Target, the bacterial tRNA threonylcarbamoyladenosine biosynthesis protein TsaE: MTDSFVIDVADLQATEAFGRRLADLLFPGSVVALIGPLGAGKTQLVRAIAEGLGIKDSRVVNSPTFVLIQEYDACLPVYHFDAYRLNSPREFFELGAHEYFEGNGICLVEWADRVEECLPAERLTITIQVTGETSRRMILQASGATHARILQALL

Starting design, a 92-residue minibinder: LPGRRLTVISAIRRDLKRYFAAGNKDLDRVPAVALAVRGVRSVERLTPNIFEVRFRNLEGERRTVTLRIDDVSDPDDPDGPVRFQIPLLALR

In silico complex, binder last:
């Protein structure tokens, strides 16, 4: 069974379109781990997903570098985590991250590789590679049957 | 997982969310709500809606969490429910 999906996006508009497409496929309890270098477009993808979920004002979605956990109201609660400034995965656990993952909202985790051991085994992982000034390659990998359906729907 | 112990930060957020869900709006009471959580040692109000909470975590270590309290009630529905969110700004 193939557990990956790859898409090349040419620019921000394409990233936004992909984020809206993903939003249609996410479900209560979804966990999306975002991995990529600074400036790769992780927060822009989060904003696009939140827009697709019906957030009233997507301008509130910003890089949470100085905010460890942010909450947004959309058709489902959106929990936006940024692990960049954490010193260890233990700090992520102390924040109570597992309670968000066990809930019925959408969890979007930036810099997820820094806290991999705290993430649920069943998740969607999106690795963003910079391929040009505006272009990106996004590699999606699913663990668990529920998140694997997201990949199947994208194919 | 059943039986998983709440962290001190989770307990703080739970109790504050319950406080606001009961219809309370008074941020002057935030320190008292947070201080009732086992392990919390002190609460300092840094701004009208930002609080610094010093506590001892489950491992016994002294930690400090900074939280912000945002009123996210629908301004177009003044008779609607009062809603607050509690973003976490820092942990050290």
């Amino acid at each position: 069974m193939t557990d990956s999906f790859v898409i090349d996006v040419a620019d921000l508009q394409a990233t936004e379109a992909f984020g809206r497409r993903l939003a249609d496929l996410l479900f209560p309890g979804s966990v999306v781990a975002l991995i990529g270098p600074l400036g790769a477009g992780k927060t822009q993808l989060v904003r696009a997903i939140a827009e697709g979920l019906g957030i009233k004002d997507s301008r509130v979605v910003n890089s949470p570098t100085f905010v460890l956990i942010q909450e947004y109201d959309a058709c489902l609660p959106v929990y936006h985590f940024d692990a960049y400034r954490l010193n260890s995965p233990r700090e992520f656990f102390e924040l109570g991250a597992h309670e968000y993952f066990e809930g019925n909202g959408i969890c979007l985790v930036e810099w997820a590789d820094r806290v991999e051991e705290c993430l649920p085994a069943e998740r969607l992982t999106i690795t963003i590679q910079v391929t040009g000034e505006t272009s990106r390659r996004m590699i999606l990998q699913a663990s668990g049957a529920t998140h694997a359906r997201i990949l199947q729907a994208l194919l | 997982l059943p039986g998983r112990r709440l962290t001190v930060i989770s307990a703080i957020r739970r109790d504050l969310k319950r406080y606001f869900a009961a219809g309370n709006k008074d941020l002057d009471r935030v320190p008292a709500v947070a201080l009732a959580v086992r392990g919390v040692r002190s609460v300092e109000r840094l701004t009208p809606n930002i609080f610094e909470v010093r506590f001892r975590n489950l491992e016994g270590e002294r930690r400090t969490v900074t939280l912000r309290i945002d009123d996210v009630s629908d301004p177009d529905d003044p008779d609607g429910p009062v809603r607050f969110q509690i973003p976490l700004l820092a942990l050290r």

The site on TsaE joins a largely extended segment, Val67 to Asp73, to a mostly helical stretch, Arg90 to Glu102, where several glutamates surround Phe93 and Leu95. The binder lays strand 4 along the first and faces the second with helix 1, the preceding loop and part of its sheet. All structures and binding effects described here are predicted, not measured. Each mutant is built on and compared with the reference, the best design so far, and its edits are carried forward only where stated.

Glu61Tyr replaces a strand 3 residue that forms a salt bridge with target Arg90. The model leaves the interface about as strong as before. Tyr61 finds no lasting contact, which suggests that the ion pair contributes little.

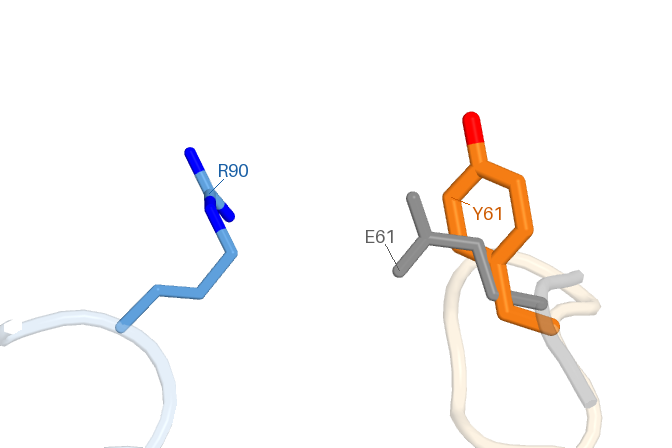
Glu61Tyr beside target Arg90, with the old side chain gray, the new one orange and the target blue, as in all close-ups. Throughout, dashed lines are the polar contacts of just the one model drawn; the description keeps to bonds found in a majority of the models.

In helix 1, where Ile9 rests against target Glu94 and Leu95, the binder is changed by Ile9Leu. Predicted binding is impaired. Leu9 reaches only Leu95, and binder Leu88 loses its own contact with that residue. Moving the side-chain branch outward probably disturbs their shared hydrophobic packing.

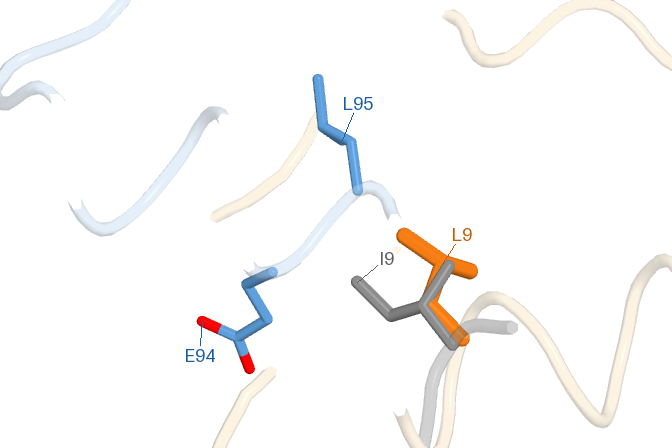
Ile9Leu with target Glu94 and Leu95.

Ile9Thr and Asn57Met together replace the same isoleucine and a strand 2 asparagine that touches and hydrogen-bonds to target Glu94. Versus the reference, this mutant is predicted to bind far worse. It cannot be placed reliably on the target. A polar group near target Leu95 and removal of the amide could both be costly, but their effects cannot be separated.

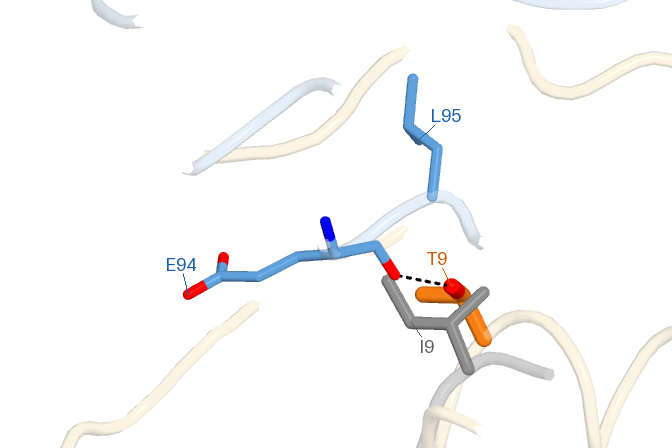
Ile9Thr with target Glu94 and Leu95.

Glu59Trp alters a loop residue that grazes target Arg90. It comes with Leu88Ile in strand 4, where the leucine makes backbone hydrogen bonds with target Leu68 and Ile69 and lies against Ile69 and Leu95. The mutant is a stronger predicted hit and becomes the reference, carrying both edits forward. Trp59 covers target Arg90, Phe93 and Glu94, while Ile88 keeps the leucine's contacts and adds packing against target Leu68. Binder Arg63 also settles against target Glu91. Greater burial of nonpolar surface is a likely reason, though neither edit can be credited alone.

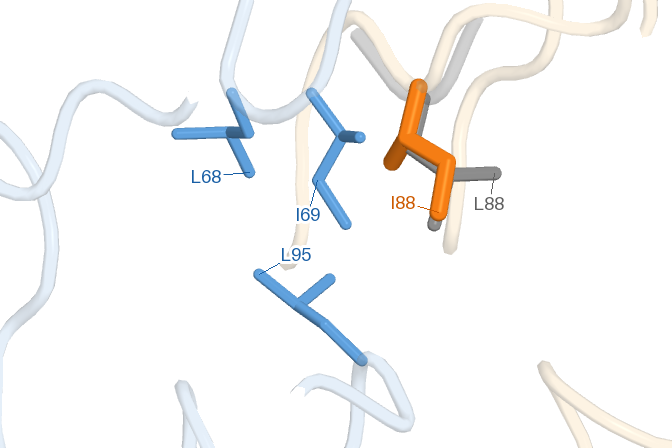
Leu88Ile with target Leu68, Ile69 and Leu95.

Val72Arg puts a positive charge at a loop position that only brushes target Asp73. The modelled interface holds at about the same strength. Arg72 is equally marginal, so the opposite charges apparently form no useful pair.

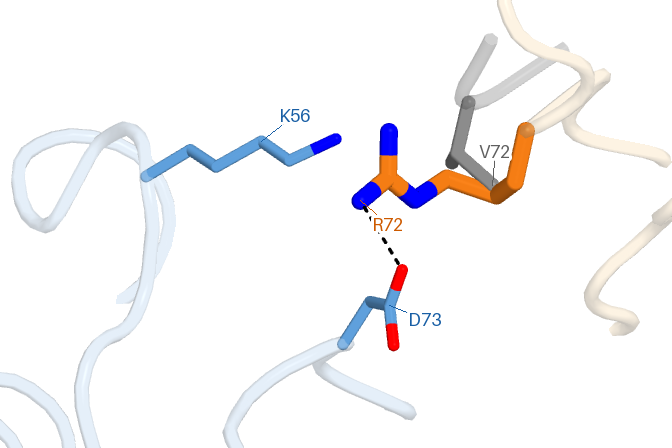
Val72Arg with target Lys56 and Asp73.

Ile9Val shortens the helix 1 residue that now contacts only target Leu95. No net effect on predicted binding follows. Val9 keeps that contact, and binder Arg4, Gln85 and Leu91 gain interactions with target Glu102, Glu71 and Glu94, respectively. Given the leucine result, position 9 seems to prefer a nonpolar side chain branched at the β-carbon.

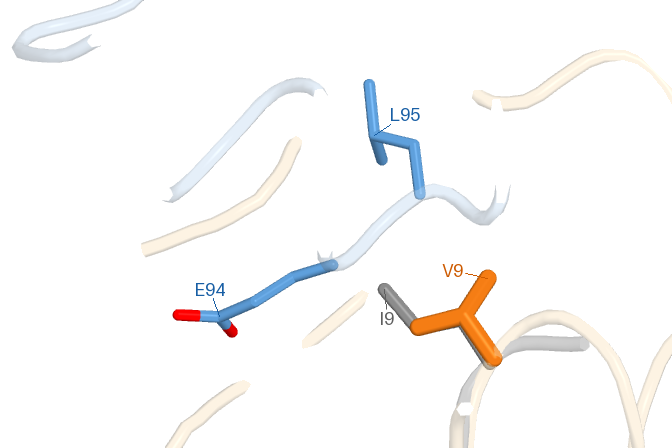
Ile9Val with target Glu94 and Leu95.

Gln85Thr changes a strand 4 residue lying against target Glu71. This mutant is expected to bind better than the reference and replaces it. Thr85 keeps the contact. Binder Arg4 gains a salt bridge with target Glu102, and binder Arg63 and Val72 gain packing against target Glu94 and Asp73, respectively. Binder Ser10 loses its hydrogen bond to target Glu99, and Ile88 its packing against target Leu68. These mixed changes offer no clear cause, although threonine's preference for strands may steady the binding edge.

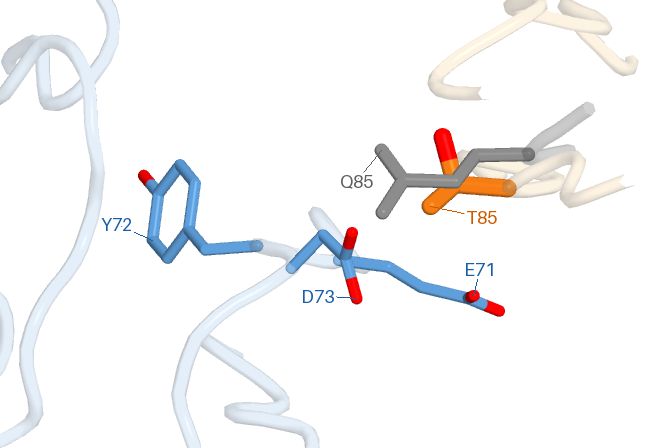
Gln85Thr with target Glu71, Tyr72 and Asp73.

Thr7Ser removes a methyl group from a loop residue that sits against target Phe93 and Glu94 and hydrogen-bonds to the Glu94 backbone. The result is a weaker predicted hit than the reference. Ser7 preserves both interactions with Glu94 but loses Phe93, suggesting that the methyl supplies useful packing.

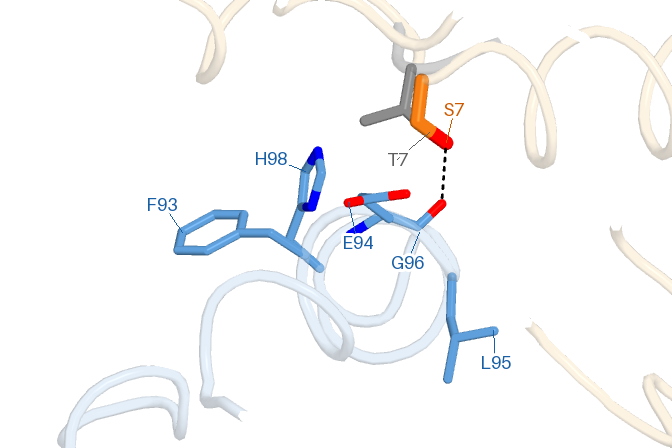
Thr7Ser with target Phe93, Glu94, Leu95, Gly96 and His98.

Thr7Tyr exchanges the same threonine, with its packing and backbone hydrogen bond, for an aromatic residue. In the model, the interface weakens greatly. Tyr7 still touches target Phe93 and Glu94, but the hydrogen bond disappears. Binder Leu6 also loses target Glu99, and binder Trp59 loses target Phe93. The ring is probably too large for this space and carries its hydroxyl too far out.

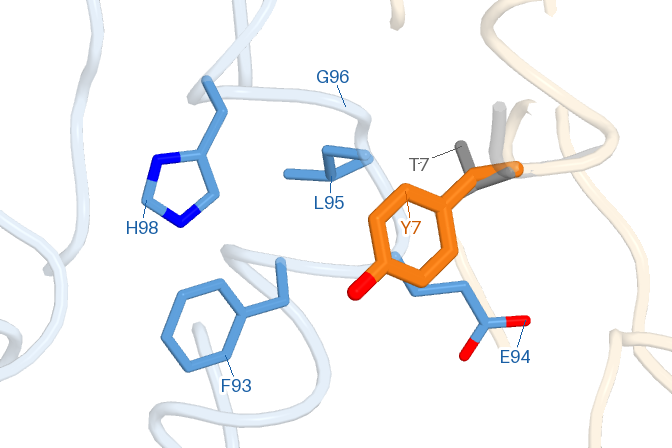
Thr7Tyr with target Phe93, Glu94, Leu95, Gly96 and His98.

Arg63Ala truncates a strand 3 residue that forms salt bridges with target Glu91 and Glu94 and leans on the latter. Impaired binding is predicted to follow. Ala63 has no persistent contact, and binder Val72 loses target Asp73. The acidic pair likely needs a positive partner here.

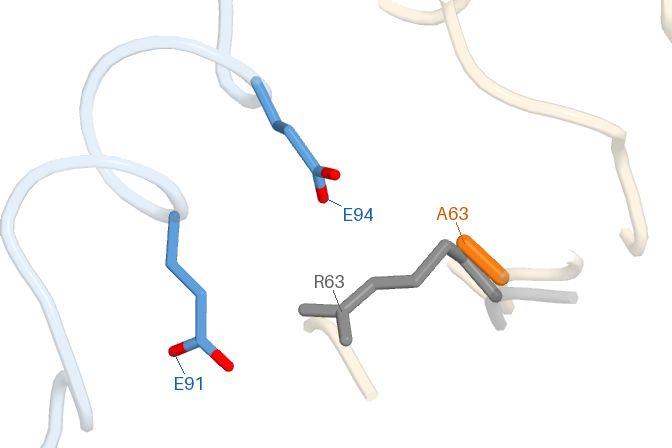
Arg63Ala with target Glu91 and Glu94.

Asp74Glu lengthens a loop residue that forms a salt bridge with target Lys56. Mutant and reference are computed to bind about equally well. Glu74 keeps the bridge, so either acid appears adequate. Binder Arg4 loses its bridge to target Glu102 at no evident cost.

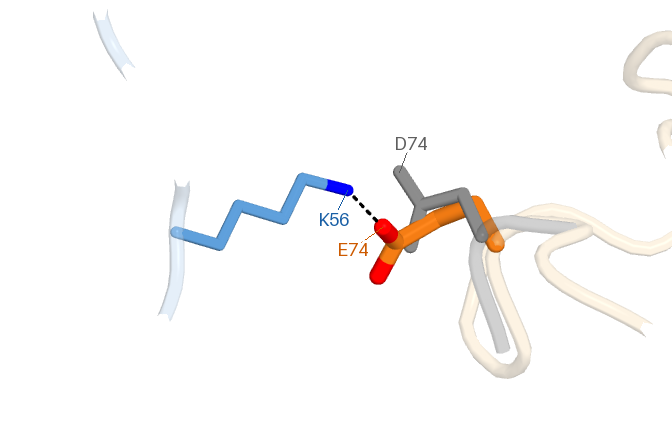
Asp74Glu with target Lys56.

Leu1Phe changes the binder's N-terminal residue, which scarcely reaches target Glu102. The mutant is a comparable predicted hit to the reference. Phe1 lies against target Arg90 and Phe93, while binder Leu6 loses target Glu99. These changes may cancel, or contacts from a chain end may be worth little.

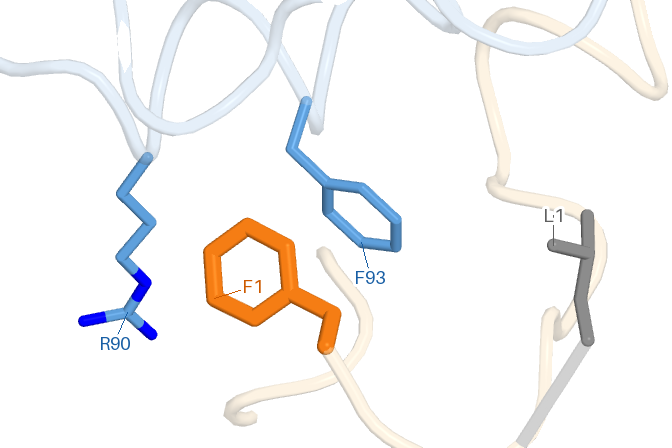
Leu1Phe with target Arg90 and Phe93, the old binder superposed on the new pose.

Arg13Ile replaces a helix 1 residue that forms a salt bridge with target Glu71 and both touches and hydrogen-bonds to target Tyr100. The model indicates essentially unchanged interface strength. Ile13 retains only a glancing contact with Tyr100, and the contacts do not explain why the loss is tolerated.

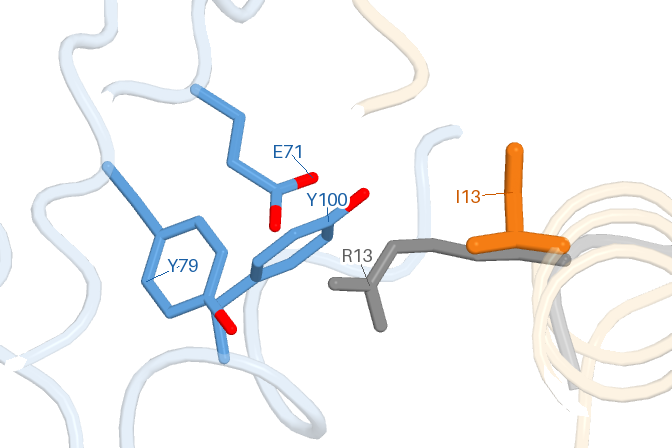
Arg13Ile with target Glu71, Tyr79 and Tyr100.

In strand 4, where Pro87 rests on target Gln70, the binder is changed by Pro87Asn. Predicted binding is enhanced, and the mutant becomes the reference. Asn87 keeps the packing and adds hydrogen bonds to target Gln70 and the Glu71 backbone. Binder Ile88 regains packing against target Leu68, while binder Arg13 loses its bridge to target Glu71. The gain plausibly reflects hydrogen-bonding groups that proline lacks, well suited to this polar part of the target strand.

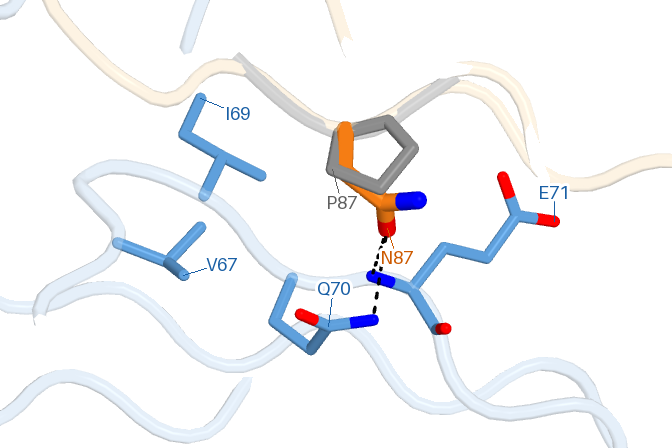
Pro87Asn with target Val67, Ile69, Gln70 and Glu71.

Pro2Ile, at a loop position without a stable target contact, is combined with Asn87Glu, which replaces the amide bonded to target Gln70. Versus the reference, the mutant is expected to bind worse. Ile2 likewise makes no stable contact. Glu87 keeps the packing and the bond to the target Glu71 backbone, but neither it nor binder Arg68 now hydrogen-bonds to Gln70. Those losses suggest a cause, although an effect of Pro2Ile cannot be excluded.

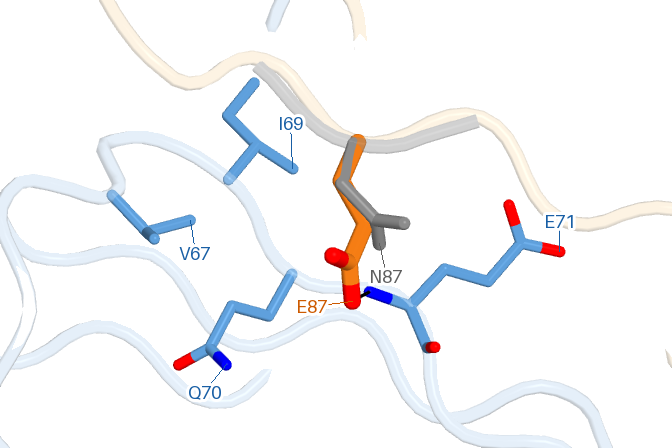
Asn87Glu with target Val67, Ile69, Gln70 and Glu71.

Arg14His alters a helix 1 residue that forms a salt bridge with target Glu99. The mutant is modelled as a hit on a par with the reference. His14 has no lasting contact, and binder Arg4 loses its bridge to target Glu102, so both ion pairs seem dispensable.

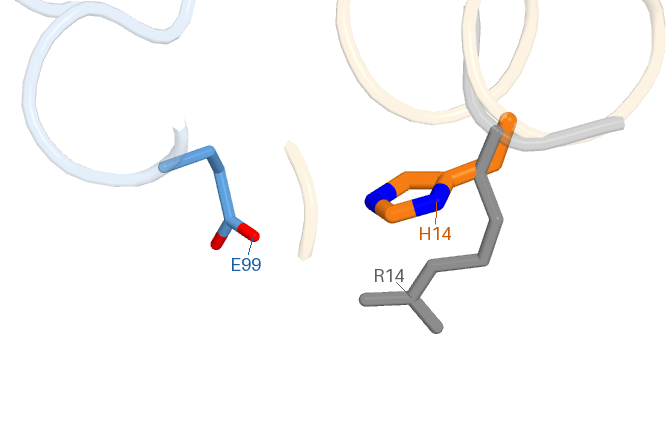
Arg14His with target Glu99.

Arg83His replaces a loop arginine that pairs with target Asp73. The model leaves binding about where it was. His83 only skims Asp73, suggesting that this bridge adds little, perhaps because water competes for the charges.

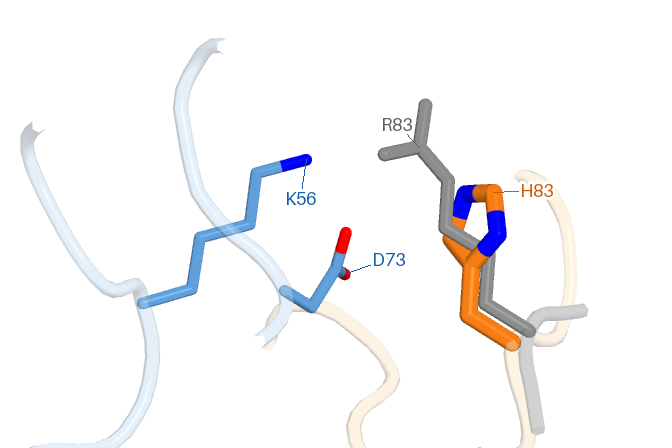
Arg83His with target Lys56 and Asp73.

Arg63Lys and Asn87Glu change the binder's partners for target Glu91 and Glu94 and for target Gln70 and Glu71, respectively. The predicted consequence is impaired binding. Lys63 keeps both salt bridges but loses packing against Glu94. Glu87 retains its packing and backbone contact, but the hydrogen bonds to Gln70 from binder positions 87 and 68 again disappear. This recurrence implicates Asn87Glu, though neither edit is tested alone.

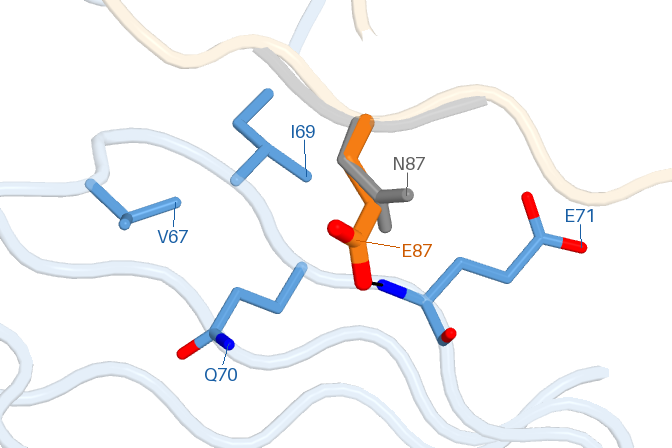
Asn87Glu with target Val67, Ile69, Gln70 and Glu71.

The best design carries Glu59Trp, Gln85Thr, Pro87Asn and Leu88Ile. Its interface is modelled with confidence, and it is predicted to bind far better than the start.

Final sequence: LPGRRLTVISAIRRDLKRYFAAGNKDLDRVPAVALAVRGVRSVERLTPNIFEVRFRNLWGERRTVTLRIDDVSDPDDPDGPVRFTINILALR

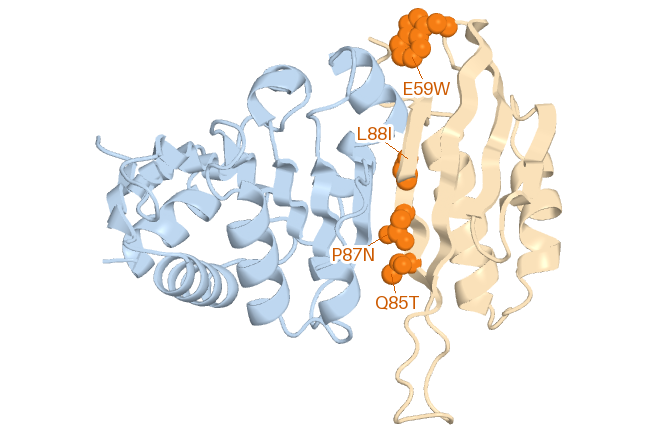
The final complex, with the target pale blue, the binder pale orange and side chains that differ from the start as orange spheres.

The predictions favor a binder strand paired with the backbone of target Leu68 and Ile69, with threonine at 85 beside target Glu71 and asparagine at 87 bonded to target Gln70. Isoleucine at 88 and tryptophan at 59, which covers target Arg90 and Phe93, are favored as a pair. Against the helical stretch, the preferred binder residues are threonine at 7, which combines compact packing with a hydrogen bond, isoleucine or valine at 9 against target Leu95, and arginine at 63 for target Glu91 and Glu94.

The predictions disfavor serine and especially tyrosine at 7, leucine at 9, alanine at 63, the Ile9Thr and Asn57Met combination, and both mutants with glutamate at 87. Salt bridges from binder positions 13, 14, 61 and 83 can each be given up with little predicted effect, so charge pairing appears to matter most at position 63.